Substitutions in an antibody Fv directed at a Streptomyces Fic family toxin

The site posed a mixed chemical problem: helical surfaces rich in alanine and leucine offered shallow nonpolar packing, while nearby charged side chains and exposed backbone called for polar partners. The target was the toxin component of a Streptomyces Fic family toxin-antitoxin system, possibly a single domain of it. Every structure and binding outcome here was predicted by computation, and none was measured.

Target sequence: MDLTIDLPWLLELARTQLGDPDVTDWGALEAARARHCFRVMDGLIYDQPHHRAAALFHSLCRVPALEHSNALFGITVAAGYLHASGRTARFTAKEAADLAEQVTAGDVDIRALADTLKEWTERA

Starting Fv: VH: EVQLVQSGAEVKKPGESLRISCKGSGYTSTQYDIEWVRQMPGKGLEWMGDIYIYNKRTNYSPSFQGHVTISADKSISTAYLQWSSLKASDTAMYYCARGPEFFPFFFLYWGQGTLVTVSS VL: DIVMTQTPLSLPVTPGEPASISCKSSQSLSPNEDFYSFLTWYLQKPGQSPQLLIYWASNRASGVPDRFSGSGSGTDFTLKISRVEAEDVGVYYCQNSYDYPVTFGQGTKLEIK

Structure prediction before any mutation:
Amino acid sequence: MDLTIDLPWLLELARTQLGDPDVTDWGALEAARARHCFRVMDGLIYDQPHHRAAALFHSLCRVPALEHSNALFGITVAAGYLHASGRTARFTAKEAADLAEQVTAGDVDIRALADTLKEWTERA
Amino acid sequence: EVQLVQSGAEVKKPGESLRISCKGSGYTSTQYDIEWVRQMPGKGLEWMGDIYIYNKRTNYSPSFQGHVTISADKSISTAYLQWSSLKASDTAMYYCARGPEFFPFFFLYWGQGTLVTVSS
Amino acid sequence: DIVMTQTPLSLPVTPGEPASISCKSSQSLSPNEDFYSFLTWYLQKPGQSPQLLIYWASNRASGVPDRFSGSGSGTDFTLKISRVEAEDVGVYYCQNSYDYPVTFGQGTKLEIK
């Protein structure tokens, strides 16, 4: 069905993939988690896996939760979410870094981000 | 735990064919790349290419394009490196490697290596 | 192709002393100078497979002692060992982790003198 993730999942990725940076803003971390699974009426606002991945990515890049590596955290969480949803994204580090930079700078909205992530899952 | 186990050492003559293997365990997904790396005796590391296990799509280093074939059998989580006609210059240690589960840009897990010796 | 150039190629060190290895890339391994650089360091101990030391220029892999540190950005990177121990002997390789094709430096052989 639809995968939703929790704070322990996010912390495990930060620990294992990013060298275990300290959490400096727990509220930012919870806000990203809450955003991706937010419901209105009887449905998820982000109703596709690549939309939920984009919601996580966008929030974590734009509102730093970790002492460092926040841009990489955003794409790592998005990639991990898509992988766990059975939709592994394929990308080079250059592609991921360029996208994370654009999101961090405010140059990419969440819809455009979701489209890019979807494209990266369809390369497989 | 993630492990990569390679096939045993090989002693071959020029012109013979060979296929060596790299079997993965400790993970359930087939949505990952296996990298092949050559190390000639006394020399450094050379990336040969990779294969995405799920759909068998390959990338080759320009130096190795057309010289080896990379393939896979996802039903047994195994990647292969093969030569149709070995040369003495193919004498080397061959490693397989894999990155972390979702972010495949560095080689976290390495096989033990397969020594291939090609001599008359 | 991104060319990775290591110096020195041979590094004899007295135990307990620091060591420093340089790696230069022919192209930036980052979208800009303020972003993370995708440079990886490996150690290959005698008779062993390579093992990951540092990823993204400065992050130590799990189980790597804190005497190892990585730094640098753009095209210039450094691996430092604050106090060399006998177990640190081997060949150190830098790797372009930014874009295809994957490329390695020539290796730096660290030896106890």

Numbering ran sequentially along each chain. Binder residues are marked VH or VL, and each mutant was compared with the working design, the best up to that point.

1. The substitution was R to K at VH position 57, where the arginine had lain near the like charge of target R90. Predicted binding improved, and the mutant became the working design. The lysine packed against target A124, while VL Y55 lost its packing on target Q17. Lysine is also positive, so any relief from repulsion probably came from where its charge sat.

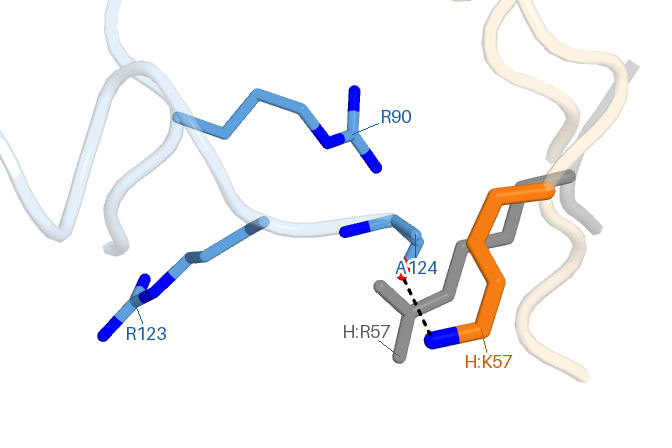
R to K at VH position 57 near target R90, R123 and A124, with the old side chain gray, the new one orange and target residues blue. Dashes in these pictures mark polar contacts in a single prediction; the description keeps to bonds found in a majority of the models.

2. D to A at VL position 99 replaced an aspartate that lay against target K94. The variant was predicted to bind worse and was dropped. Alanine made no lasting target contact, and probably lacked both the reach and the negative charge that suited the lysine.

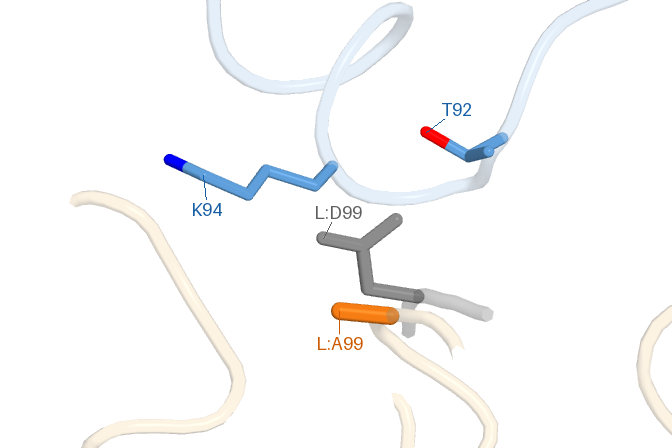
D to A at VL position 99, with target T92 and K94.

3. F to M at VH position 102 came with F to Y at VH position 103. The first ring had touched target L13, A79, G80 and H83, the second T76 and F91. Modelled binding worsened sharply, and neither was kept. Methionine met target Q17, G80 and H83, while tyrosine touched Q17 and hydrogen-bonded to T76. Losing nonpolar contact with L13, A79 and F91 plausibly outweighed that bond, though the two effects were not separated.

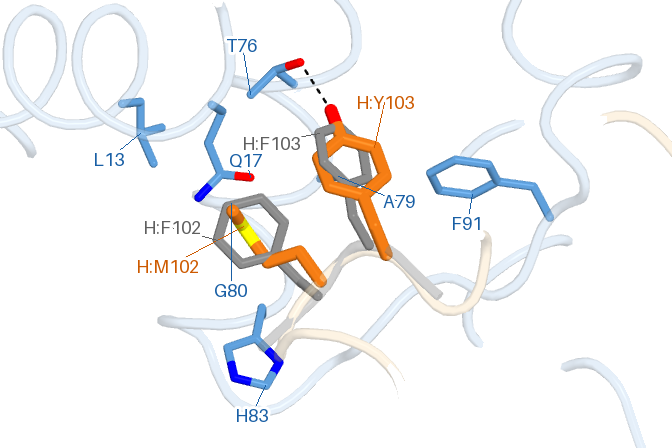
F to M at VH position 102 and F to Y at VH position 103, with target L13, Q17, T76, A79, H83 and F91.

4. Y to R at VH position 52 was paired with Y to A at VL position 98. The VH tyrosine had rested on target R90; the VL tyrosine had packed on target A93 and K94 and bonded to them backbone to backbone. The predicted outcome was a large loss of affinity, and the pair was discarded. No reliable bound arrangement emerged. Positive charge near R90, the missing VL ring, or both could have been responsible.

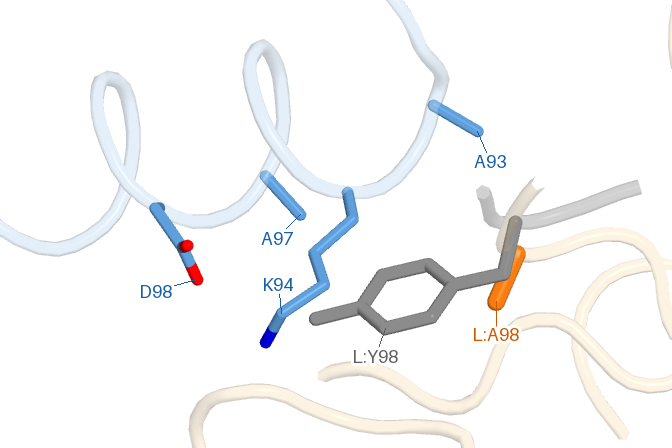
Y to A at VL position 98, with target A93, K94, A97 and D98.

5. N to K at VL position 32 replaced a hydrogen-bond partner of target E101. Predicted binding persisted essentially unchanged, so the asparagine stayed. Lysine formed a salt bridge with that glutamate, but VH Q31 lost its bonds to the target backbone at G86 and T88, and VH K57 left target A124. These losses may have offset the new ion pair.

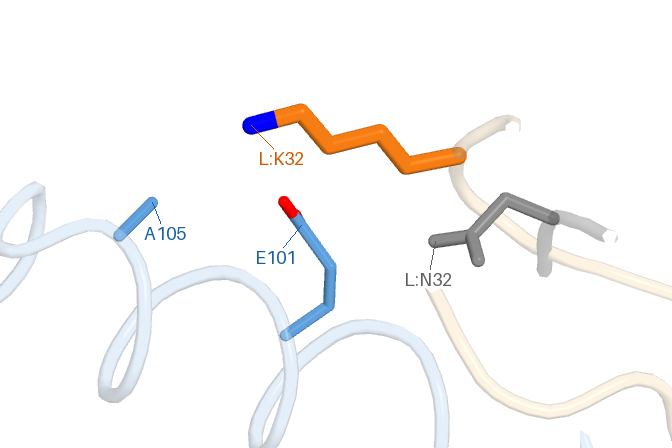
N to K at VL position 32, with target E101 and A105.

6. Three VL substitutions came together: N to R at position 59, Y to W at position 98 and Y to L at position 100. The old residues had, respectively, grazed target Q17, L18 and G19, held A93 and K94, and rested on T92. The variant was predicted to bind better and became the working design. Arginine only brushed L18 and G19, tryptophan kept the backbone bonds and also reached A97, and leucine still covered T92. No single substitution could be credited.

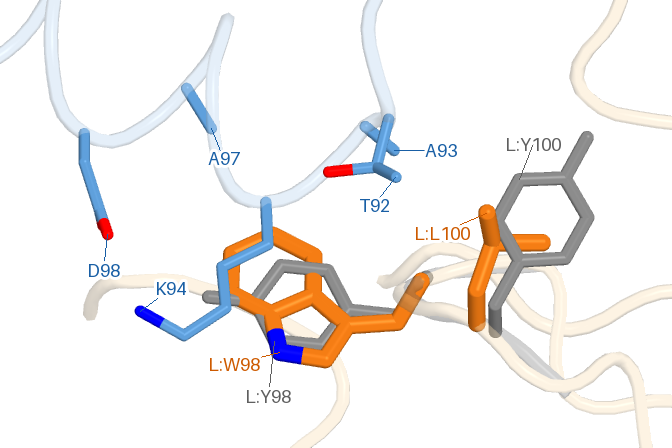
Y to W at VL position 98 and Y to L at VL position 100, with target T92, A93, K94 and A97.

7. Q to K at VH position 31 replaced an amide that touched target G86 and hydrogen-bonded to both the backbone and side chain of T88. Computed binding worsened, and the glutamine was retained. Lysine merely leaned on T88. An amide can both donate and accept hydrogen bonds, which probably suited this loop better.

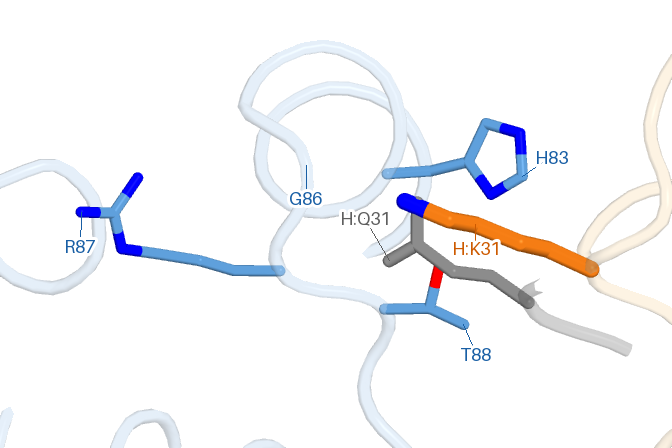
Q to K at VH position 31, with target H83, G86, R87 and T88.

8. F to S at VH position 102 altered the residue lying across target L13, A79, G80 and H83. The prediction was a loss of affinity, and the mutant was set aside. Serine reached only A79 and H83. This lone substitution suggested that the patch needed a broad nonpolar cover, which the small residues A79 and G80 left room for.

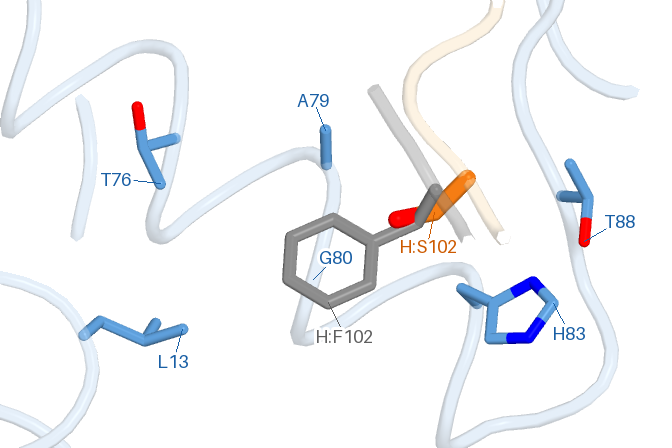
F to S at VH position 102, with target L13, A79, G80 and H83.

9. F to D at VH position 102 was combined with D to W at VL position 99, replacing the ring on that same patch and the partner of target K94. Predicted binding deteriorated greatly, and both were rejected. The complex could not be placed with confidence. A carboxylate on a largely nonpolar surface and the loss of one beside K94 were both plausible causes.

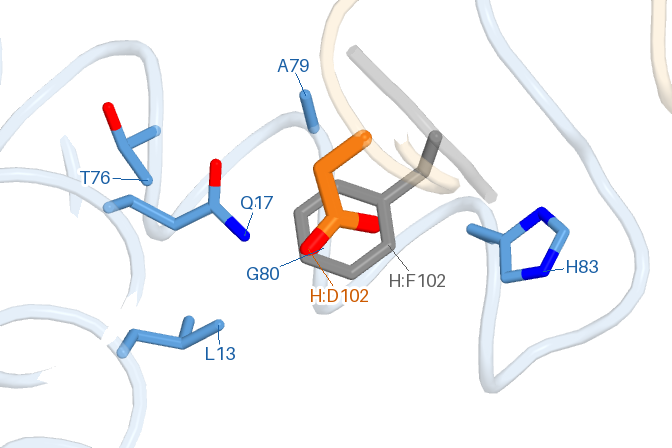
F to D at VH position 102, with target L13, Q17, A79, G80 and H83.

10. P to Y at VL position 31 replaced a proline packed against target A97 and E101. The variant was expected to bind worse and was not kept. Tyrosine added contact with target D98, but VL N32 lost its hydrogen bond to target E101. Proline may have helped by holding CDR-L1 in shape.

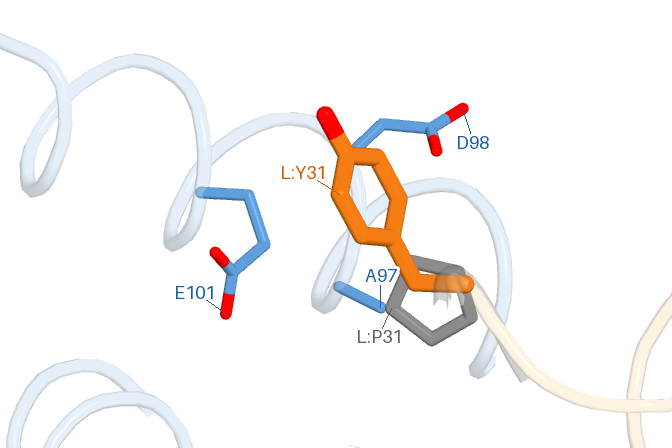
P to Y at VL position 31, with target A97, D98 and E101.

11. Y to D at VH position 52 accompanied Y to P at VL position 36. The VH ring had lain on target R90; the VL ring had touched target L72 and hydrogen-bonded to S69. Modelled binding improved, and both entered the working design. Aspartate packed on R90 without a salt bridge, proline kept only L72, and VH K57 gained bonds to the target backbone at E122 and R123. Negative charge near R90 or a stiffer CDR-L1 might have helped, but neither was tested alone.

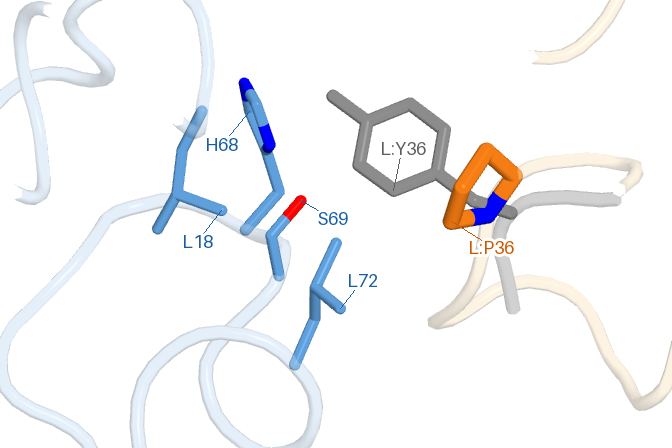
Y to P at VL position 36, with target L18, H68, S69 and L72.

12. W to Y at VL position 98 restored the original residue where tryptophan had covered target A93, K94 and A97. The predicted outcome was a gain of affinity, and tyrosine was carried forward. It kept the backbone bonds and packing at A93 and K94 but gave up A97, while VL F35 gained target A96. The smaller ring perhaps let CDR-L1 settle better. This also hinted that mutant 6 had owed its gain to its other substitutions.

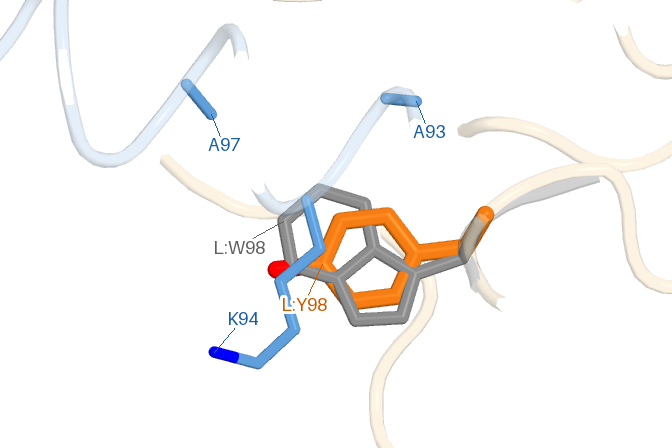
W to Y at VL position 98, with target A93, K94 and A97.

13. F to L at VH position 103 came with F to A at VL position 35 and R to K at VL position 59. VH F103 had only skimmed target T76; VL F35 had covered target A71, L72, I75, A96, A97 and A100; VL R59 had bonded to the target backbone at Q17 and L18. Predicted binding deteriorated severely, and none was kept. The Fv shifted on the target: leucine packed on T76, lysine bonded to H68, and alanine had no stable contact. Uncovering the broad nonpolar patch under VL F35 was a likely cause, though not an isolated one.

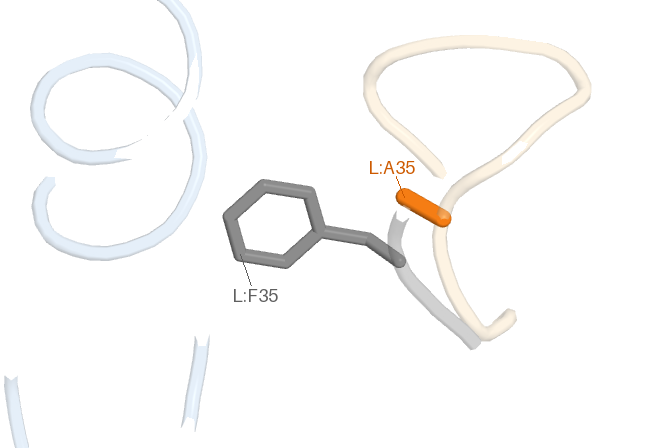
F to A at VL position 35, with the old binder laid onto the new pose and no target residue near enough to draw.

14. E to H at VH position 101 replaced a glutamate that touched and hydrogen-bonded to target H83. The variant was predicted to bind about as well, and the working design stood. The new histidine made no persistent target contact, suggesting that the original bond contributed little.

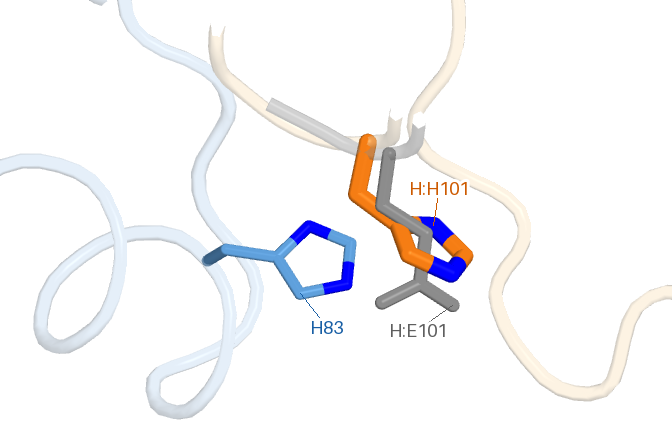
E to H at VH position 101, with target H83.

The best design overall was mutant 12, predicted to bind far better than the start, with a confidently modelled interface. It differed from the start at VH K57 and D52 and at VL P36, R59 and L100.

Final Fv: VH: EVQLVQSGAEVKKPGESLRISCKGSGYTSTQYDIEWVRQMPGKGLEWMGDIDIYNKKTNYSPSFQGHVTISADKSISTAYLQWSSLKASDTAMYYCARGPEFFPFFFLYWGQGTLVTVSS VL: DIVMTQTPLSLPVTPGEPASISCKSSQSLSPNEDFPSFLTWYLQKPGQSPQLLIYWASRRASGVPDRFSGSGSGTDFTLKISRVEAEDVGVYYCQNSYDLPVTFGQGTKLEIK

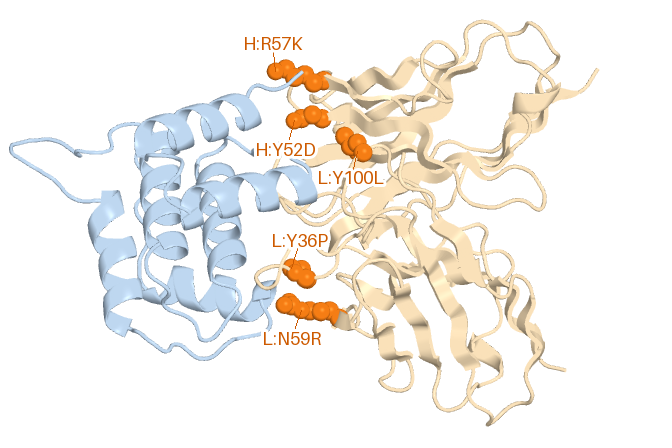
The whole final complex, with the target pale blue, the binder pale orange and side chains that differ from the start as orange spheres.

Against this target, the predictions favored a large nonpolar ring at VH 102, over target A79, G80 and H83, and probably another at VL 35, over the patch around L72, I75 and A97. At VL 98 they preferred tyrosine to tryptophan against target A93 and K94, and at VL 31 proline to tyrosine. Among polar positions, they favored glutamine at VH 31 for target T88, aspartate at VL 99 beside K94, and lysine at VH 57 by the target's C-terminus. Target R90 ended among acidic partners, salt-bridged to VH D33 and D50, while VL R59 bonded to the target backbone at Q17 and L18. The predictions argued against shrinking the main rings, removing the acid beside K94 and, less certainly, placing charge at VH 102 or arginine near R90. An added salt bridge or a larger side chain did not by itself bring better predicted binding.